Student: The target is a zinc/iron-chelating domain-containing protein from the PVC group, possibly a single domain of it: MLKTDNKWYREGLHFECTGCGDCCAGPEEGYIWITKKEIEFLAKHLGLSVEEVKKKHLNRIGRKYSIKEDKKTKDCIFLTRKKDGCRGCAVYPVRPNQCRTWPFWSFNLHTPDQWNMAAARCPGINRGKFYSFEEIEQIKNQKQWWDDN

The starting design is a 75-residue minibinder: QIPEYYSKKQQKKVRRIYRRLEKVAPKLTLREFAEELIDLSEKELELFKYILIAGGTEASRRLLRLFFRIIHKNV

Structure prediction before any mutation:
């Protein structure tokens, strides 16, 4: 029995990032979770040791790390404004899996209503590149930002 | 129905956390909520989300808003 018959998104979905930056921005605090492996990638990209990255750029929350935010704006510290008026990530090539897999999370995909809630925040949802059901499932299942299964 | 997918231990653990947090939901900070969730497995976290969606109380709605704030800072 194929699970595709039970999924509301079996026909596929559209997405492309428009550079709006809202998912990285305040004014409300949030968390961008980063795994040990991803910290290593970030450290290599920045030319820093893992210990330096933890000190300068991360907060520890229990057994996990999240990326720091600007204390006033609550923006992710890597949120930047680009020349074309868009916003982006200063460490885009080494973005944590949480950021890399947006919007194809189980949380957003659970119902059409939850997908539409994500679309209200992210103008790139429902436009741009087509993702087949199989592609969406692959991205959804690559999620390792909550790494204790 | 949730019971078949989640073990009895998982359900008891997650529902106990929900009941505790429901009592303090008006005063719960985002950091305190994150610390309560941090030791849950991905499967237990998913179950917690479903319990919040189904809860139907003001406390469950507040907790759900905080839950999404934990996961919505992205890309």
């Amino acid at each position: 029995m194929l699970k595709t018959d039970n999924k509301w998104y079996r026909e596929g979905l559209h997405f492309e990032c428009t550079g709006c930056g809202d998912c990285c921005a305040g004014p409300e605090e949030g968390y961008i979770w980063i795994t040990k492996k991803e910290i290593e990638f970030l450290a290599k990209h920045l030319g820093l040791s893992v210990e330096e990255v933890k000190k300068k750029h991360l907060n520890r929350i229990g057994r996990k790390y999240s990326i720091k935010e600007d204390k006033k704006t609550k923006d992710c510290i890597f949120l930047t404004r680009k020349k074309d008026g868009c916003r982006g990530c200063a460490v885009y090539p080494v973005r944590p899996n949480q950021c890399r897999t947006w919007p194809f999370w189980s949380f957003n995909l659970h119902t059409p209503d939850q997908w539409n809630m994500a679309a209200a925040r992210c103008p790139g949802i429902n436009r741009g590149k087509f993702y087949s059901f199989e592609e969406i499932e692959q991205i959804k299942n690559q999620k390792q930002w909550w790494d204790d299964n | 129905q949730i019971p078949e997918y989640y073990s009895k231990k998982q359900q008891k653990k997650v529902r106990r956390i929900y009941r505790r947090l429901e009592k303090v939901a008006p005063k719960l900070t985002l950091r305190e909520f994150a610390e309560e969730l941090i030791d849950l497995s991905e499967k237990e976290l998913e179950l917690f989300k479903y319990i919040l969606i189904a809860g139907g109380t003001e406390a469950s709605r507040r907790l759900l808003r905080l839950f999404f704030r934990i996961i919505h800072k992205n890309v």

What is the site like?

Tutor: It mixes aromatic residues, including the target's Tyr31, Trp33 and Trp146, with charged ones such as Arg63 and Lys143. The binder meets it with its second, third and fourth helices and adjoining loops. Every structure and binding effect we discuss is computed, not measured.

Student: What does Phe67Met do to the binder?

Tutor: Predicted binding is weaker. Phe67, in the fourth helix, has no steady target contact, yet the mutant cannot be placed reliably. The ring may support the binder's own fold, but the contacts don't say.

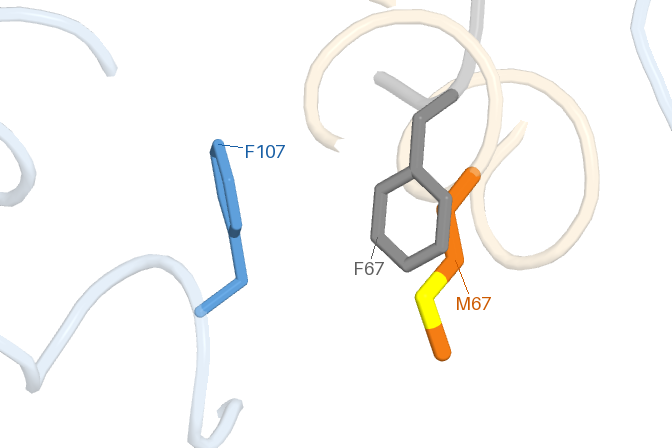
Phe67Met near the target's Phe107, with the old side chain gray, the new one orange and target residues blue. Each close-up shows one of several predicted models, with close polar atoms joined by dashes; a bond that most other predictions lack is treated as absent in the text.

Student: And Ala34Pro?

Tutor: It is predicted to be very damaging. Ala34, in the second helix, rests against the target's Tyr31, and with proline no dependable complex emerges. Proline lacks a backbone amide hydrogen and may distort the helix.

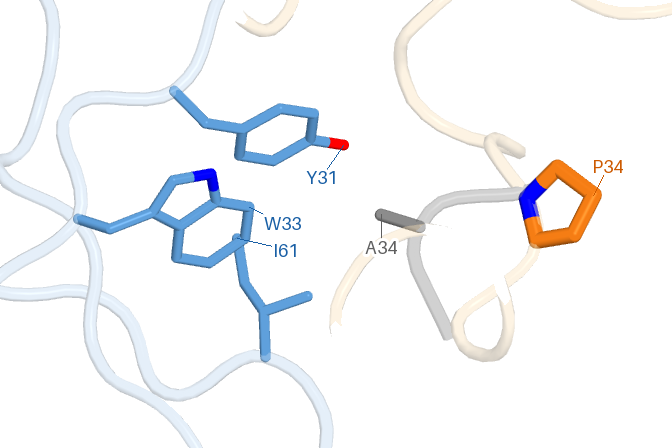
Ala34Pro with the target's Tyr31, Trp33 and Ile61.

Student: How does Asn74Leu fare?

Tutor: Predicted binding is about the same. In the binder's tail, Asn74 only grazes the target's Cys23 and Cys24. Leucine lies against Cys23, Trp102 and Arg121 and forms a backbone hydrogen bond to Arg121, without evident benefit, so the working design keeps asparagine.

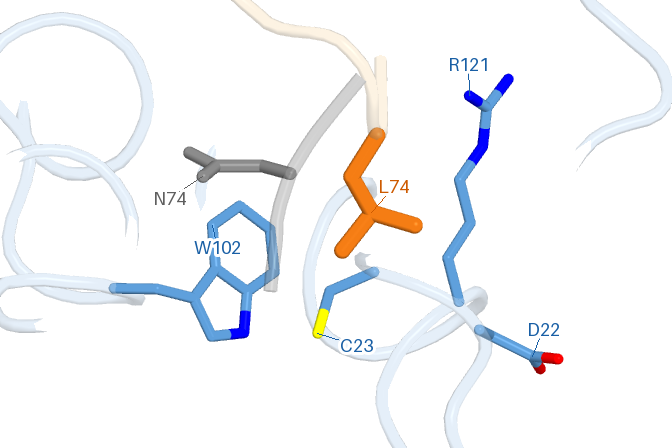
Asn74Leu with the target's Cys23, Trp102 and Arg121, the old binder overlaid on the new pose.

Student: What about Glu42Lys?

Tutor: Predicted binding is much weaker. Glu42, in the third helix, forms a salt bridge with the target's Lys143. Reversing the charge plausibly turns attraction into repulsion, and the mutant's placement becomes uncertain.

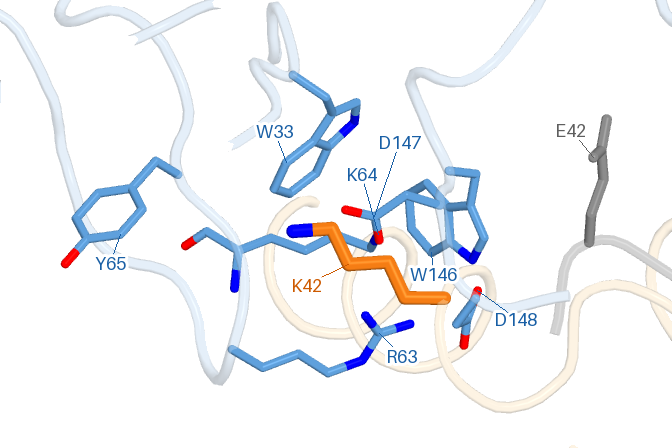
Glu42Lys overlaid on the earlier pose, with the target's Arg63, Lys64, Trp146 and Asp147.

Student: And Ile53Glu?

Tutor: That is predicted to be tolerated, with no gain to keep. Ile53, in the third helix, has no consistent target contact, and glutamate merely brushes the target's Gln114. The position seems peripheral.

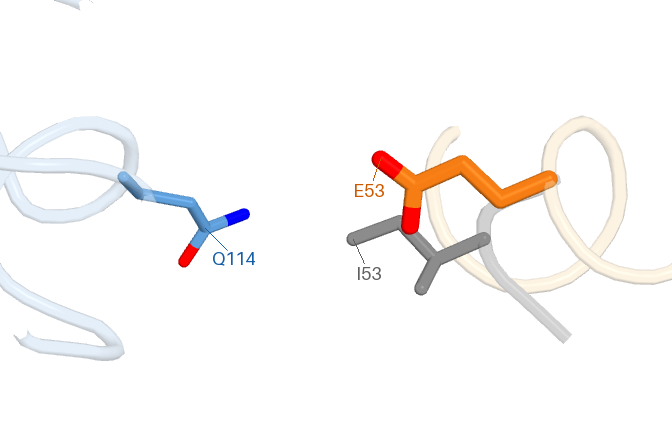
Ile53Glu with the target's Gln114.

Student: What happens with Leu37Gly?

Tutor: Predicted binding becomes far weaker. Leu37 makes only glancing contact with the target's Trp146, yet the mutant has no trustworthy pose. Glycine may loosen the second helix or leave a hole in the binder's core.

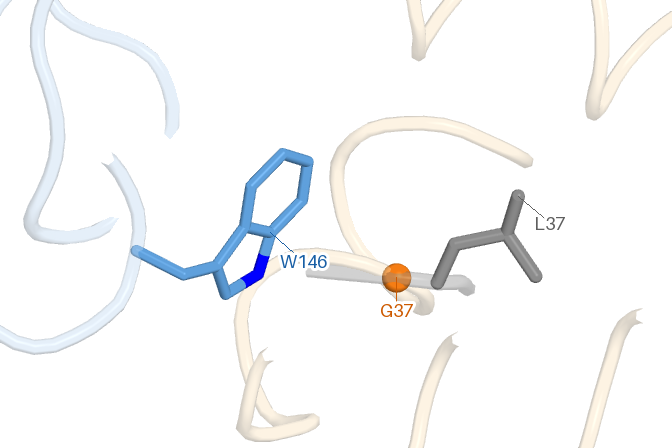
Leu37Gly with the target's Trp146.

Student: How about Ala34Gln?

Tutor: This replacement is predicted to be severely damaging. Alanine's fit against the target's Tyr31 gives way to an uncertain complex. Glutamine suits helices, so taken with proline, the result suggests there is room only for a small side chain.

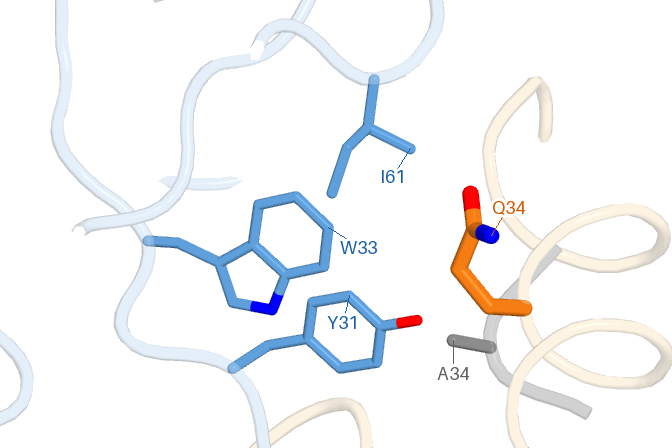
Ala34Gln with the target's Tyr31, Trp33 and Ile61.

Student: And Leu30Glu?

Tutor: Much weaker binding is predicted. Leu30, in the second helix, nestles against the target's Glu29 and Tyr31, while the mutant finds no reliable position. Glutamate probably sacrifices nonpolar contact and brings like charges together.

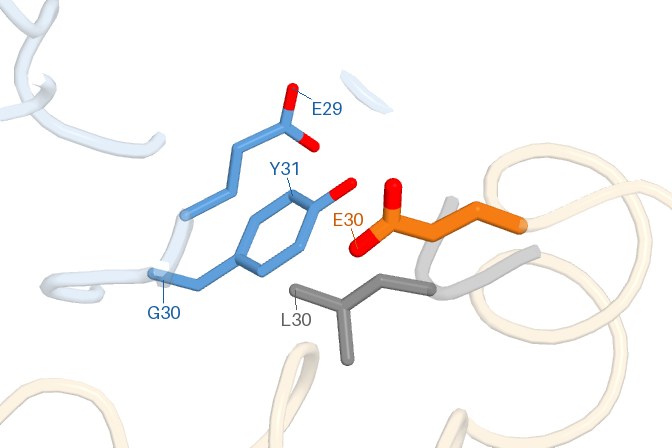
Leu30Glu with the target's Glu29, Gly30 and Tyr31.

Student: What does Ile70Met do?

Tutor: Predicted binding is stronger, and this mutant becomes the working design. Ile70, in the fourth helix, sits against the target's Tyr31. Met70 instead reaches Trp146 and makes a backbone hydrogen bond to Trp33. A flexible, unbranched chain may fit better among these rings.

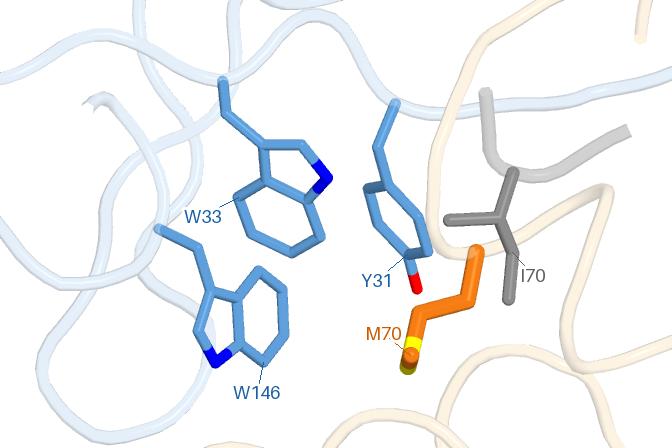
Ile70Met with the target's Tyr31, Trp33 and Trp146.

Student: And Ile38Val on that background?

Tutor: It is predicted to be tolerated, and is not adopted. At the end of the second helix, valine retains isoleucine's contacts with the target's Trp33, Ile61 and Lys64, but loses Trp146 and a backbone hydrogen bond to Arg63. New contacts elsewhere, including the binder's Leu45 and Ile71 against the target's Trp145, may compensate.

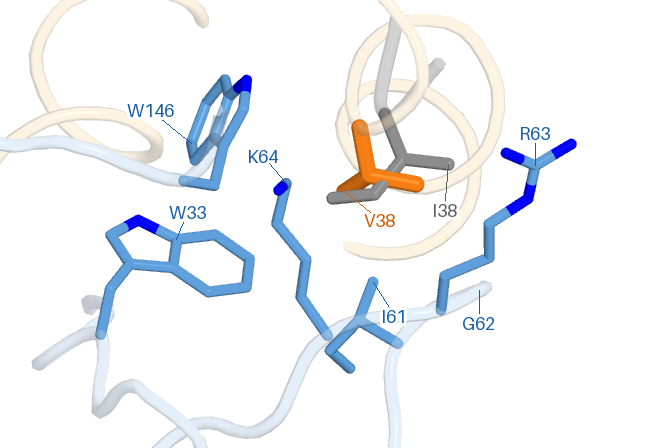
Ile38Val with the target's Trp33, Ile61, Arg63, Lys64 and Trp146.

Student: What about Glu42Asp?

Tutor: Predicted binding is weaker. Glu42 has a salt bridge to the target's Lys143 and a backbone hydrogen bond to Asp147. Aspartate trades both for a hydrogen bond to Trp146's backbone, while staying near Asp147's negative charge. It seems too short to reach the lysine.

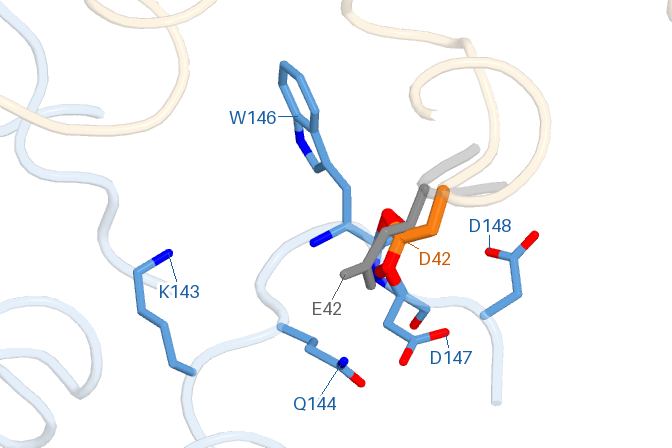
Glu42Asp with the target's Lys143, Trp146 and Asp147.

Student: How does Lys73Tyr fare?

Tutor: It is predicted to be advantageous and joins the working design. Lys73, in the tail, touches the target's Cys24, Gly30 and Ile32, bonds to the backbones of Glu28 and Lys74, and forms a salt bridge with Glu69. Tyrosine lies instead against Trp102, Trp105 and Phe107, an aromatic patch that likely suits its ring, and hydrogen-bonds to Asn108. The binder's Arg69, Met70 and Ile71 also gain contacts, with the target's Tyr31, Trp33 and Gln98 respectively.

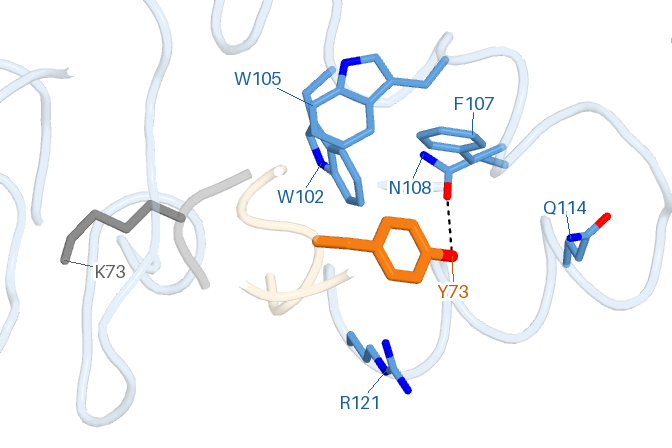
Lys73Tyr with the target's Trp102, Trp105, Phe107 and Asn108, the old binder overlaid on the new pose.

Student: And Glu42Gln?

Tutor: Predicted binding is far weaker. Here Glu42 touches the target's Trp146 and makes a backbone hydrogen bond to Asp147; with glutamine, the pose is unreliable. Their similar size points to charge, although this working design shows no salt bridge at that position.

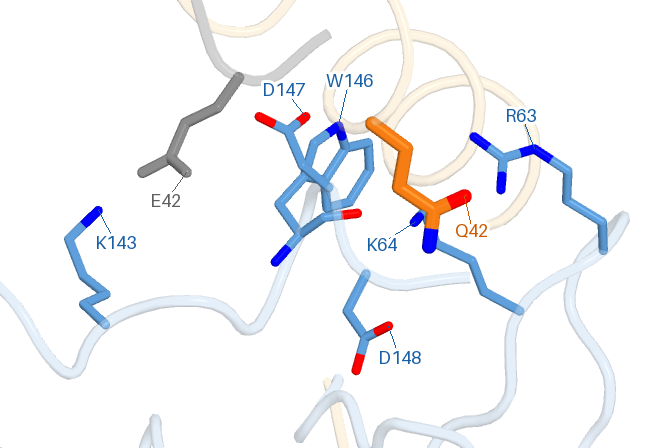
Glu42Gln overlaid on the earlier pose, with the target's Lys143, Trp146 and Asp147.

Student: What about Ile71Phe?

Tutor: Stronger binding is predicted, so the working design takes it. Ile71, in the fourth helix, contacts the target's Trp145 and makes a backbone hydrogen bond to Gln98. Phenylalanine keeps both and adds Trp33 and Trp146. The larger ring probably fills the space between the tryptophans, though the binder's His72 loses touch with the target's Tyr31.

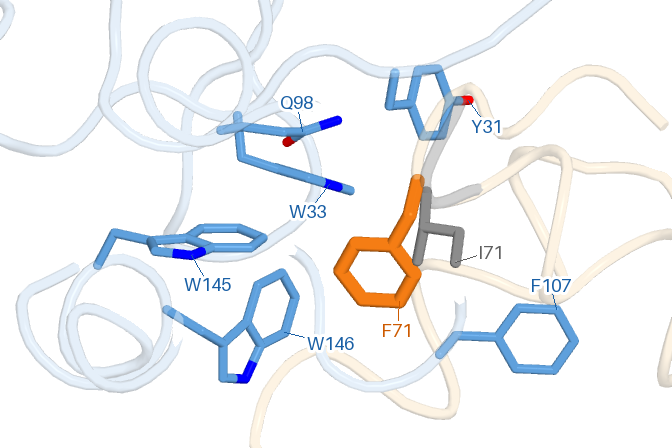
Ile71Phe with the target's Trp33, Gln98, Trp145 and Trp146.

Student: What does Glu42Gln do with Phe71 present?

Tutor: Again it is predicted to be very damaging. Glu42 now lies against the target's Lys143 and still bonds to Asp147, whereas the mutant cannot be placed with confidence. The acid appears to matter despite Asp147's like charge nearby.

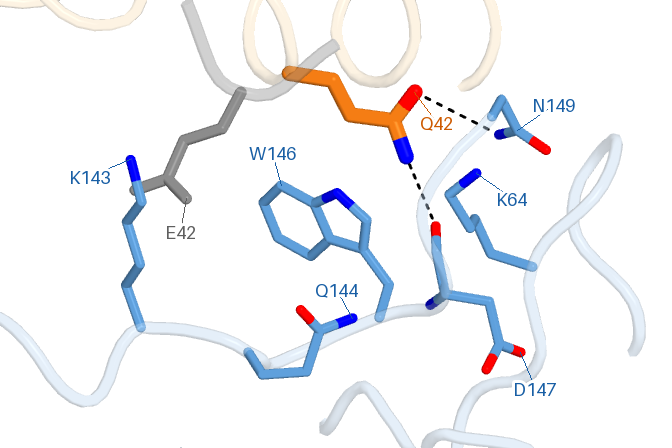
Glu42Gln with the target's Lys143, Trp146 and Asp147.

Student: And the reversion Tyr73Lys?

Tutor: Predicted binding is much weaker. Lysine regains the salt bridge to the target's Glu69 but abandons Trp102, Trp105, Phe107 and Asn108. The binder's His72 picks up Trp105, yet it and Arg31 lose hydrogen bonds, and Ala34 parts from the target's Trp33. The aromatic patch seems worth more than the salt bridge.

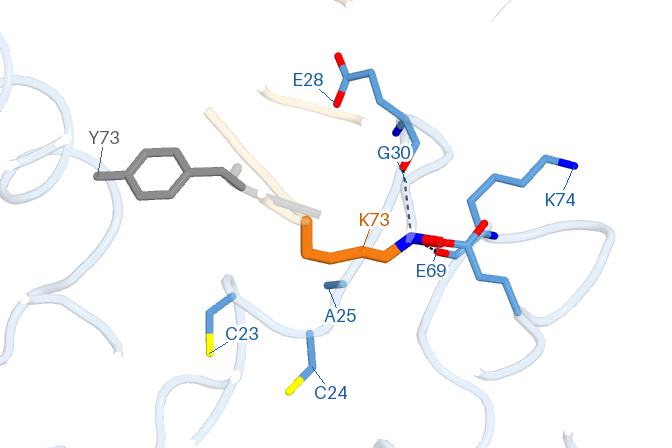
Tyr73Lys with the target's Cys24, Glu28, Glu69 and Lys74, the old binder overlaid on the new pose.

Student: How about Val75Gln?

Tutor: It is predicted to be heavily damaging. The terminal valine only skims the target's Arg121, and glutamine skims Met117 and Arg121. The binder's Arg69 stops resting against the target's Glu28, but these small changes hardly explain so large an effect.

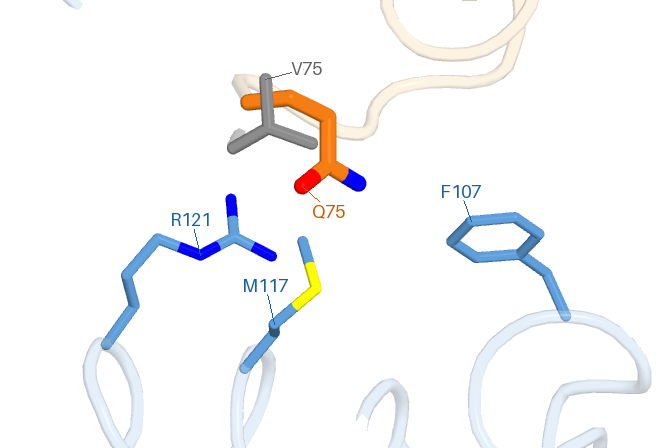
Val75Gln with the target's Phe107, Met117 and Arg121.

Student: And Glu35Asp?

Tutor: Predicted binding is weaker. Either acid makes only light contact with the target's Ile61 and Gly62. However, the binder's Arg31 loses its hydrogen bond to the target's Arg60 backbone, and Ala34 loses Trp33. Aspartate is less suited to helices and may unsettle the second one.

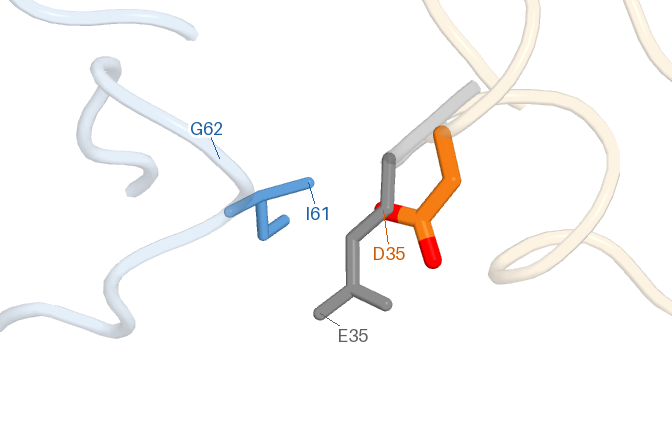
Glu35Asp with the target's Ile61 and Gly62.

Student: Which design comes out best?

Tutor: Ile70Met+Ile71Phe+Lys73Tyr, with a confidently modelled interface and far stronger predicted binding than the start: QIPEYYSKKQQKKVRRIYRRLEKVAPKLTLREFAEELIDLSEKELELFKYILIAGGTEASRRLLRLFFRMFHYNV

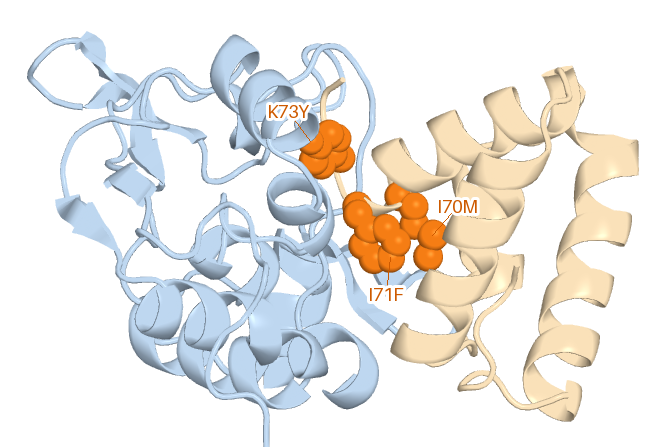
The whole final complex, with the target pale blue, the binder pale orange and side chains that differ from the start as orange spheres.

Student: So what does this target want from a binder?

Tutor: The predictions favor large hydrophobic side chains against its aromatic patches: Met70 and Phe71 by the target's Trp33 and Trp146, and Tyr73 by Trp102, Trp105 and Phe107, with a hydrogen bond to Asn108. On the binder's second helix, they favor nonpolar Leu30 and small Ala34 against the target's Tyr31, and isoleucine or valine at 38. Position 42 prefers glutamate, apparently for both charge and reach.

They argue against an acid at 30, proline or glutamine at 34, lysine at 73, and shortening, neutralizing or reversing the acid at 42. The binder's positions 53 and 74 accept the replacements tried, but sparse contact is no guarantee of freedom: the predictions also favor keeping Glu35, Leu37, Phe67 and Val75.